Side-chain requirements for a minibinder against MoaD

A phenylalanine projects from a helix of the bacterial molybdopterin synthase subunit MoaD, beside a surface of strands and loops that mixes hydrophobic and charged residues. This site is the target of a 73-residue helical minibinder. All structures and changes in binding described here are computational predictions rather than experimental observations.

The target sequence is: MAVTVSIPTILRTHTSGEKSVPASGSTLQEVIDDLDGRYSGLKGRLVKDGVLHRFINVYVNDEDVRFSGGLGAALKDGDNVTILPAVAGGMR

The starting binder is: SEREQNIIYSEGEIMLLESRIRGEPIEKAIEFLKVNVSEELAEKMKKSYERASPDKLKAAKKEAERELAELRQ

Folding the sequences together gives this model.
């Protein structure tokens, strides 16, 4: 499955500033593994102990993956994955 | 702090979940999230939570309450 992943500002140091990157996978877990293979260290920002970090929100299209299986959420060709931290971007 | 920011997010999420579960308007919760968290996240939550089934909303509320209690101790 070929998907597009929107990268939040706080993670763009891992993607050399890219806001949007392609990825491959049938589940969110596979997509995150694919991204980490190309953007070293990105998985460690998203996943801890086999689950998404607390207060990292992930949407497949407009659905929070908590409603569709978490890391096991199924993906289709052309899906958009949006990664959003719960804290305001740049807020301190 | 990050902890304080996560408390604010959890409070807003619970407001949204309670409104959805009770069948009440969500605009107050969405505005809280826009002002205090982020506009992009608030819009995603609006779309996602409007479509979630009652069982998923109740499960999400239970989890959010547990997380908030942990943050506050």

Initially, binder helix 1 lies against target Phe55, Ala86 and Val87. Helix 3 crosses target Tyr59 and Leu84 towards the helical phenylalanine, Phe67, and helix 4 reaches from there to target Arg54. Each variant is made from, and compared with, the best design so far, called the incumbent.

The first variant combines Lys47Asn, Ser48Ile and Lys56Trp. The original residues touch target Asp62, the Asp64 backbone and Phe67, respectively. Predicted binding under these swaps is severely impaired. No reliable binding geometry emerges, and the loss cannot be assigned to any one swap.

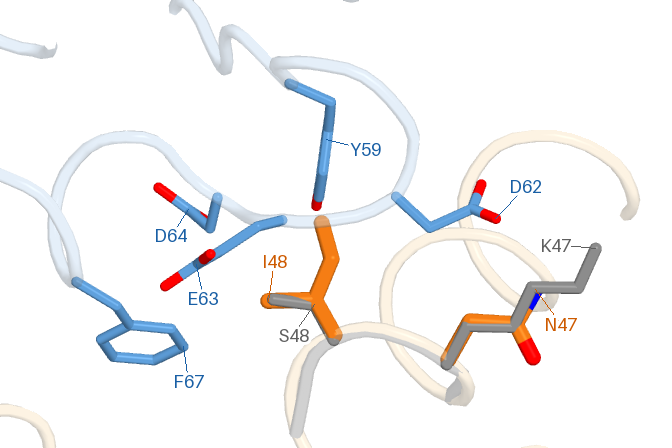
Ser48Ile and Lys47Asn on the incumbent's pose, with old side chains gray, new ones orange, and target residues, including Asp62 and Asp64, blue. These views use one predicted model apiece and draw its polar contacts as dashes; the discussion ignores those that don't recur across predictions.

Ala60Val enlarges a helix 4 residue that rests on target Phe67. The variant is predicted to keep roughly the same affinity, and the incumbent stays. Valine also reaches target Arg66, so there appears to be room here, but little reward for filling it.

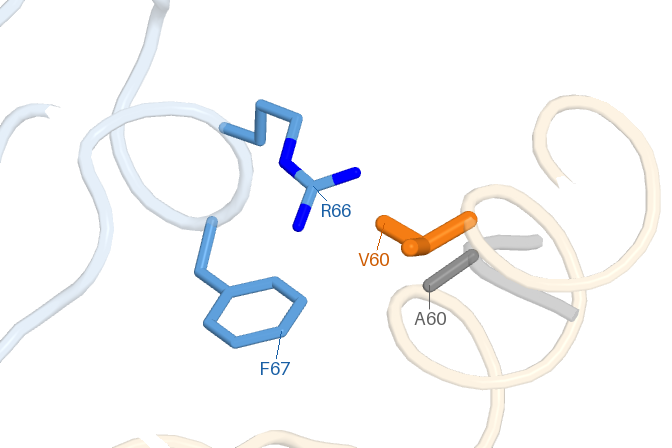
Ala60Val beside target Arg66 and Phe67.

Glu2Arg, Asn6Lys and Lys56Ala come next. Glu2 grazes target Val87, Asn6 meets Phe55, and Lys56 lies against Phe67 while hydrogen-bonding to its backbone. Swapping these in is expected to give a stronger binder, which becomes the incumbent. Lys6 spans target Phe55 and Val87, Ala56 still touches Phe67, and Arg2 has no stable partner, while binder Leu71 leaves Phe55. Lysine's long aliphatic stem may cover the hydrophobic patch better, although its contribution is not isolated.

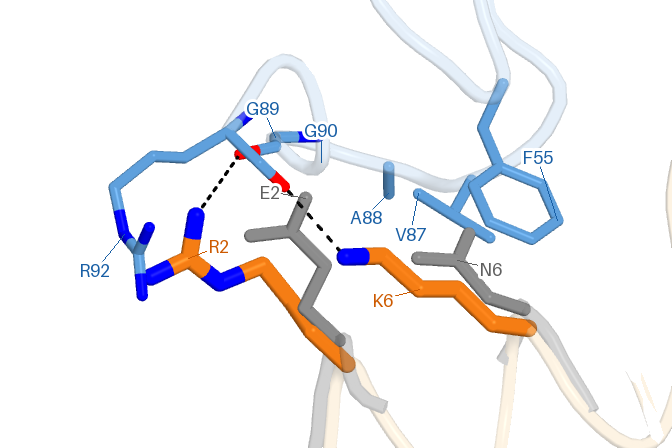
Asn6Lys and Glu2Arg near target Phe55, Val87 and Arg92.

Ser48Ile alone replaces a helix 3 serine that now sits against target Tyr59. Modelled binding is greatly impaired. The binder has no dependable placement, suggesting that a branched, nonpolar side chain fits poorly here.

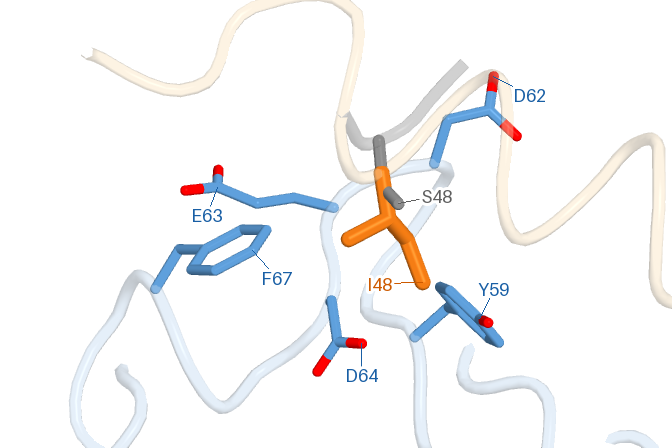
Ser48Ile on the incumbent's pose, near target Tyr59 and Asp64.

Gln5Trp, Lys6Met and Tyr49Leu alter two residues covering target Val87 and Phe55, and a tyrosine that touches target Phe67 and hydrogen-bonds to Arg66. The variant loses much of its predicted affinity. Its complex is too uncertain to distinguish the cost of added bulk from that of lost contacts.

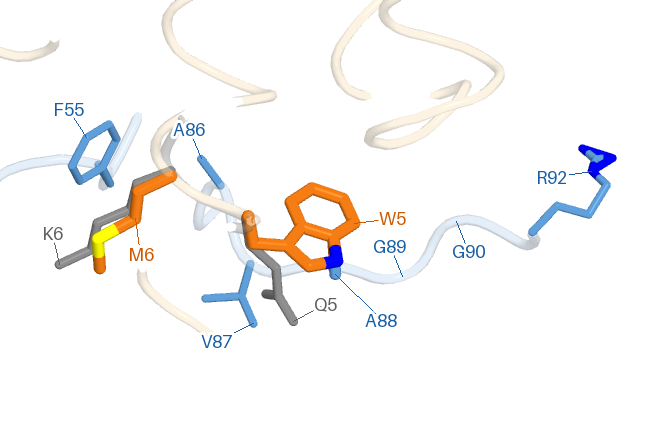
Gln5Trp and Lys6Met near target Phe55 and Val87.

Ser48Val again changes the serine against target Tyr59. Swapping in valine is predicted to leave a far weaker binder, with no well-defined orientation. Valine shares isoleucine's branching and lack of a hydroxyl, and either feature could be responsible.

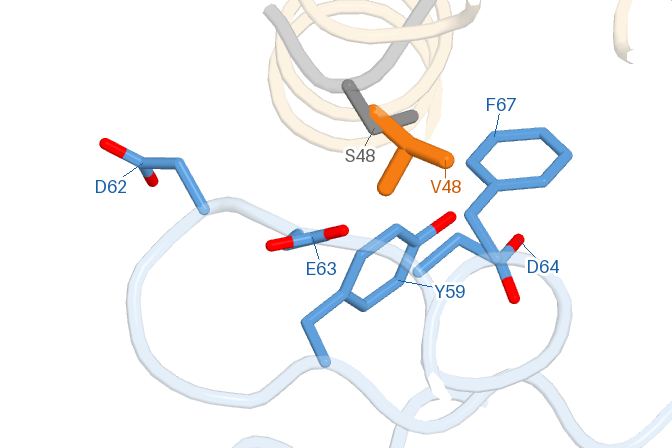
Ser48Val on the incumbent's pose, near target Tyr59 and Asp64.

Arg2Gln, Gln5Phe and Lys6Leu replace the unpartnered arginine, the glutamine on target Val87 and the lysine across Phe55 and Val87. Computed binding is strongly impaired. Phe5 spreads over target Ala86, Val87 and Ala88, Leu6 retains only Phe55, and Gln2 remains free. The wider hydrophobic contact at position 5 apparently fails to repay what is surrendered.

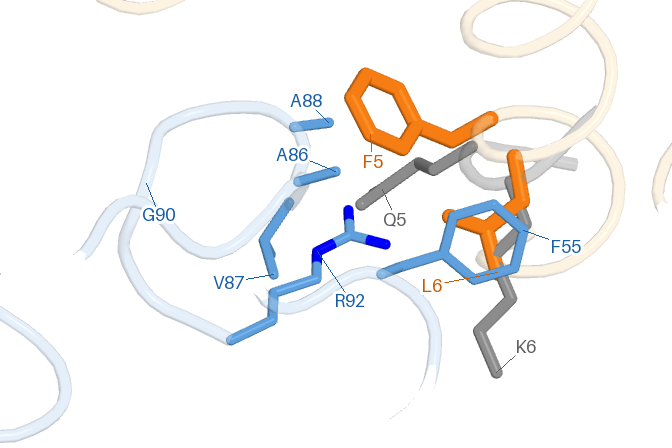
Gln5Phe and Lys6Leu with target Phe55, Ala86, Val87 and Ala88.

Tyr9Ser changes a helix 1 residue that lies on target Phe55 and Ala86 and hydrogen-bonds to Asn57. The variant loses affinity in the prediction. Ser9 bonds to the target Ala86 backbone instead, while binder Leu41 leaves target Tyr59 and binder Glu13 nears the like-charged target Asp64. The new contacts probably cannot substitute for the tyrosine's coverage and reach.

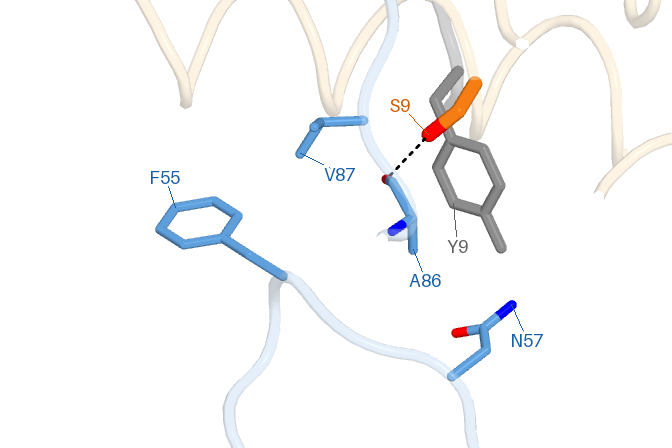
Tyr9Ser among target Phe55, Asn57 and Ala86.

Ser10Leu, Val37Ile and Glu67Tyr arrive together. Ser10 and Val37 only brush target Phe55 and Ala86, respectively, while Glu67 pairs with Arg54 and touches Phe55. These swaps are expected to make a stronger binder, and all are carried forward. Leu10 now settles on target Phe55, Ile37 on Ala86 and Tyr67 on Arg54, which binder Glu63 also leans against. Fuller packing plausibly explains the gain, though the credit cannot be divided.

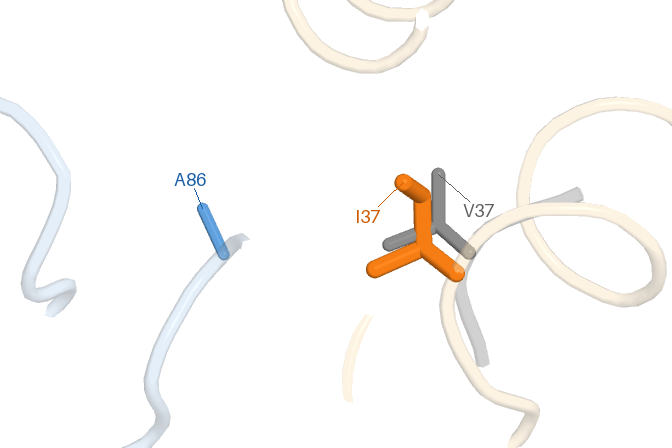
Val37Ile beside target Ala86.

Glu13Asn neutralizes a helix 1 residue that forms salt bridges with target Arg54 and Arg66. Predicted binding is improved, making this variant the incumbent. Asn13 has no lasting target contact. Target Arg54 exchanges binder Glu63 for Glu70 and comes near the binder's own Arg66, while binder Tyr49 loses its hydrogen bond to target Arg66. These mixed changes do not readily explain the gain.

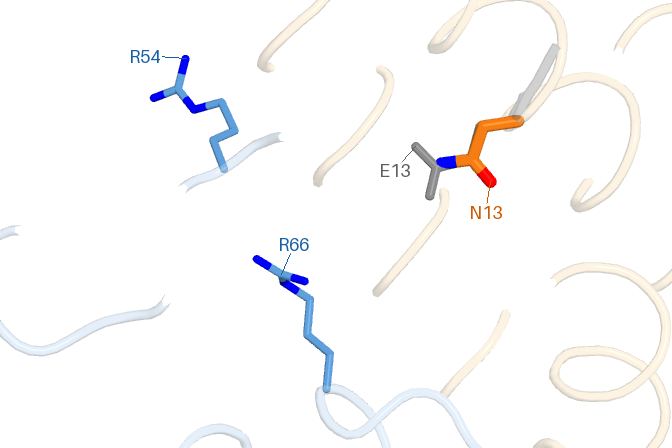
Glu13Asn with target Arg54 and Arg66.

Lys6Thr, Leu10Ile and Ile37Phe reshape the residues covering target Phe55, Val87 and Ala86. The variant is computed to lose affinity heavily and adopts no credible arrangement on the target. Branching near the helical backbone, or crowding by phenylalanine, may contribute.

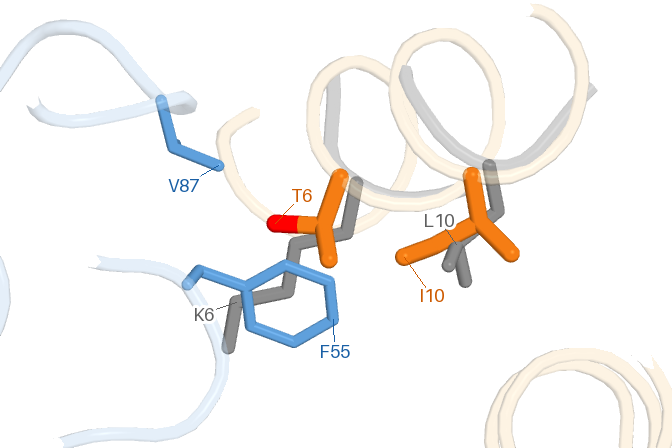
Lys6Thr and Leu10Ile on the incumbent's pose, near target Phe55 and Val87.

Lys6Tyr, Ser48Asp and Arg51Val follow. Lys6 covers target Phe55 and Val87, Ser48 touches Tyr59 and bonds to the Asp64 backbone, and Arg51 skims Asp62. Swapping these in is predicted to weaken the binder greatly, leaving its placement unresolved. Adding a carboxylate and removing a positive charge beside an acidic loop could cause repulsion.

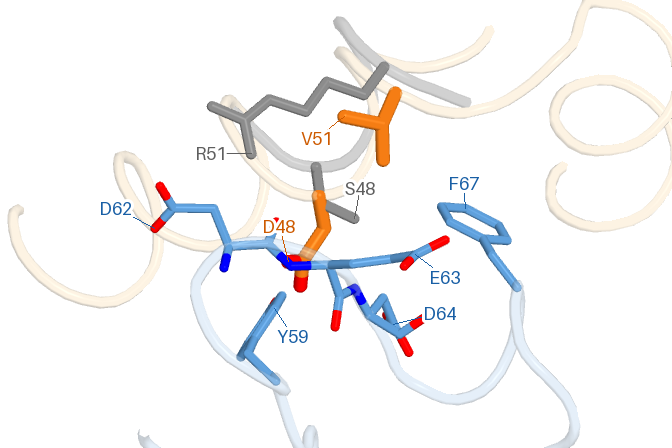
Ser48Asp and Arg51Val on the incumbent's pose, near target Asp62, Glu63 and Asp64.

Tyr9Leu, Arg66Asp and Tyr67Glu change the tyrosine bonded to target Asn57 and two binder residues beside target Arg54. Modelled binding is severely impaired, with no trustworthy complex. Although acids should complement that arginine, any benefit may be outweighed by removing both tyrosines.

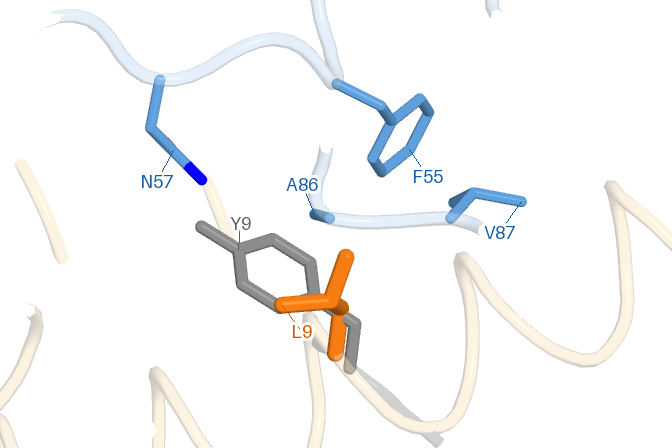
Tyr9Leu on the incumbent's pose, near target Phe55, Asn57 and Ala86.

Ile37Trp, Glu40Ile and Leu41Tyr affect the middle of the interface. Ile37 meets target Ala86, Glu40 meets Leu84, and Leu41 touches both, along with Asn57 and Tyr59. The variant loses much of its computed affinity. No convincing fit is found, perhaps because the aromatic rings overfill a space suited to aliphatic side chains.

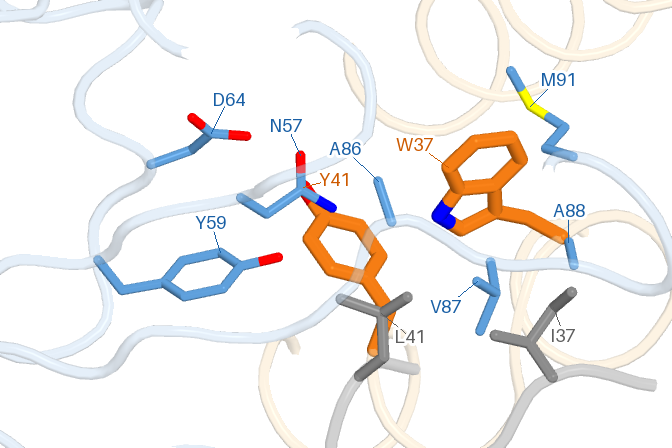
Leu41Tyr and Ile37Trp with target Asn57, Tyr59 and Ala86.

Lys47His replaces a helix 3 lysine lying against target Asp62. Swapping in histidine is expected to leave a much weaker binder. His47 scarcely reaches the aspartate, binder Ser48 leaves target Tyr59, and binder Glu70 loses its salt bridge to target Arg54. A shorter, mostly neutral side chain probably suits the acidic loop less well.

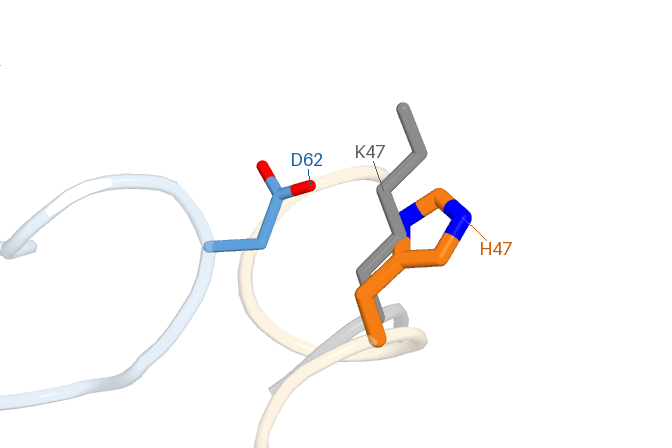
Lys47His beside target Asp62.

Leu10Tyr, Ile30Val and Tyr67Glu change the leucine on target Phe55, an isoleucine without a regular target partner, and the tyrosine on target Arg54. Predicted binding is greatly impaired. Tyr10 keeps target Phe55 and bonds to the Arg54 backbone, Glu67 pairs with Arg54, and Val30 stays uninvolved. Helix 1 gains contact with target Ala88, but binder Tyr9 leaves Phe55 and binder Leu41 leaves Asn57 and Ala86. The new contacts seem to come at the expense of central packing.

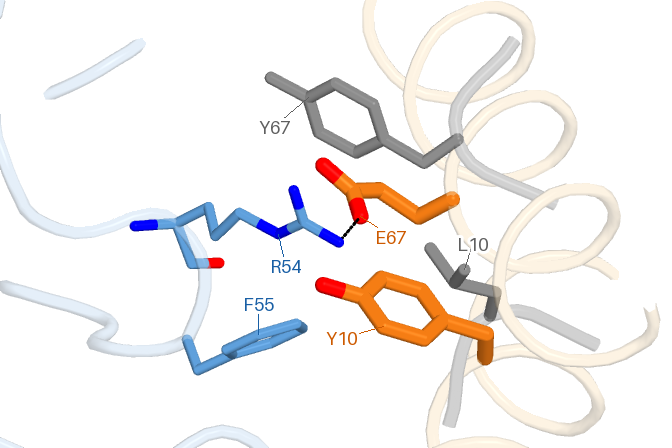
Leu10Tyr and Tyr67Glu with target Arg54 and Phe55.

Lys6Asn, Ile37Val and Tyr67Glu restore starting residues at positions covering target Phe55, Val87, Ala86 and Arg54. The variant is predicted to lose affinity sharply. Asn6 retains only target Phe55, Val37 and Glu67 make glancing contacts, and binder Gln5 loses a hydrogen bond to the target Ala88 backbone. Thinner packing in several places is a likely cause.

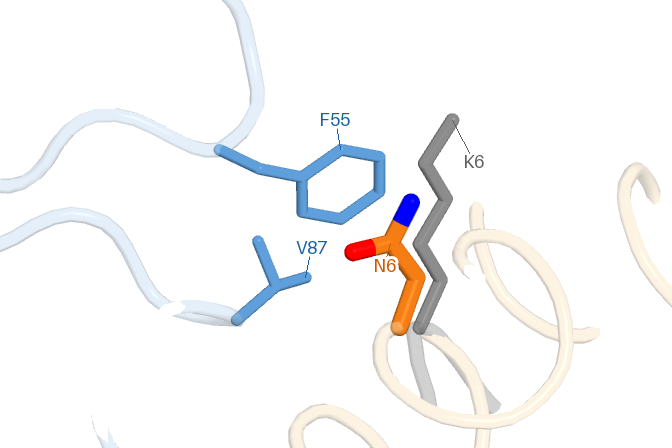
Lys6Asn with target Phe55 and Val87.

Arg2Glu, Tyr9Phe and Tyr67Glu are next. In this incumbent, Arg2 hydrogen-bonds to the backbone of target Gly89 and Arg92, Tyr9 bonds to Asn57, and Tyr67 rests on Arg54. These swaps are expected to yield a far weaker binder. Phe9 keeps target Phe55 and Ala86 but cannot bond to Asn57, Glu2 disengages, and Glu67 makes only marginal contact. The missing hydrogen bonds may matter, though none is tested alone.

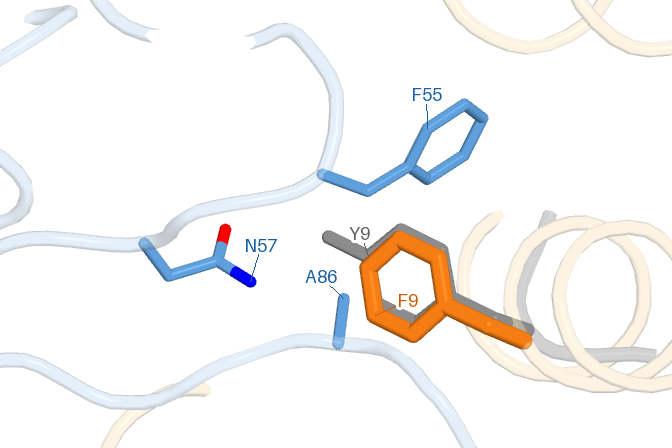
Tyr9Phe among target Phe55, Asn57 and Ala86.

Arg51Tyr changes a helix 3 residue that only skims target Asp62. Computed binding is severely impaired, and the binder finds no definite position. So slight a contact does not explain the loss, although longer-range attraction to the acidic loop might.

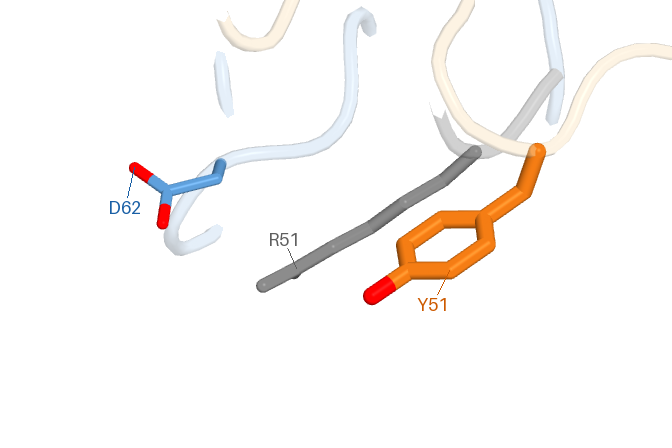
Arg51Tyr on the incumbent's pose, beside target Asp62.

The best design overall carries Glu2Arg, Asn6Lys, Ser10Leu, Glu13Asn, Val37Ile, Lys56Ala and Glu67Tyr. It is predicted to bind far better than the starting binder, through a confidently modelled interface.

Its sequence is: SRREQKIIYLEGNIMLLESRIRGEPIEKAIEFLKVNISEELAEKMKKSYERASPDALKAAKKEAERYLAELRQ

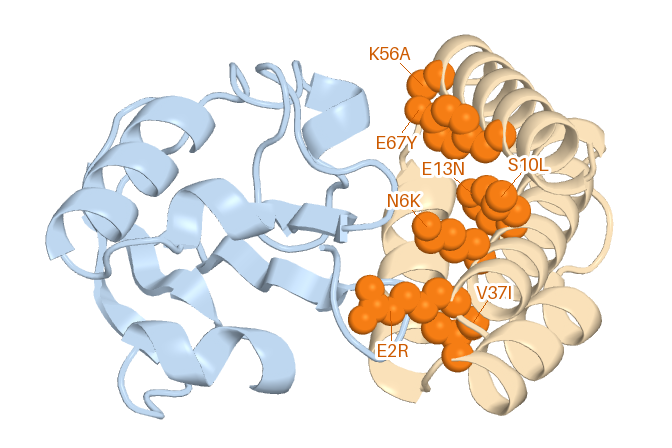
The final complex, with the target pale blue, the binder pale orange, and side chains that differ from the start as orange spheres.

The predictions favor a closely fitted hydrophobic center, with binder Leu41 on the target strands, Ile37 on target Ala86, and Leu10 and the long Lys6 side chain over the Phe55 and Val87 patch. Binder Tyr9 supplies both a ring for packing and a hydroxyl for target Asn57. At the edges, binder Tyr49 and Ala56 meet target Phe67, binder Tyr67 and Glu70 meet target Arg54, and neutral asparagine is preferred to glutamate at position 13. Many of these preferences rest on combined swaps.

Facing the acidic loop from target Asp62 to Asp64, the predictions favor a small serine at binder position 48 and long, positive side chains at 47 and 51, alongside the untested salt bridge from binder Lys44. They argue against branched hydrophobic residues at 48, removing positive charge near this loop and shrinking Tyr9. Less directly, they also disfavor aromatic bulk at binder positions 5, 37 and 41, and a return to glutamate at 67.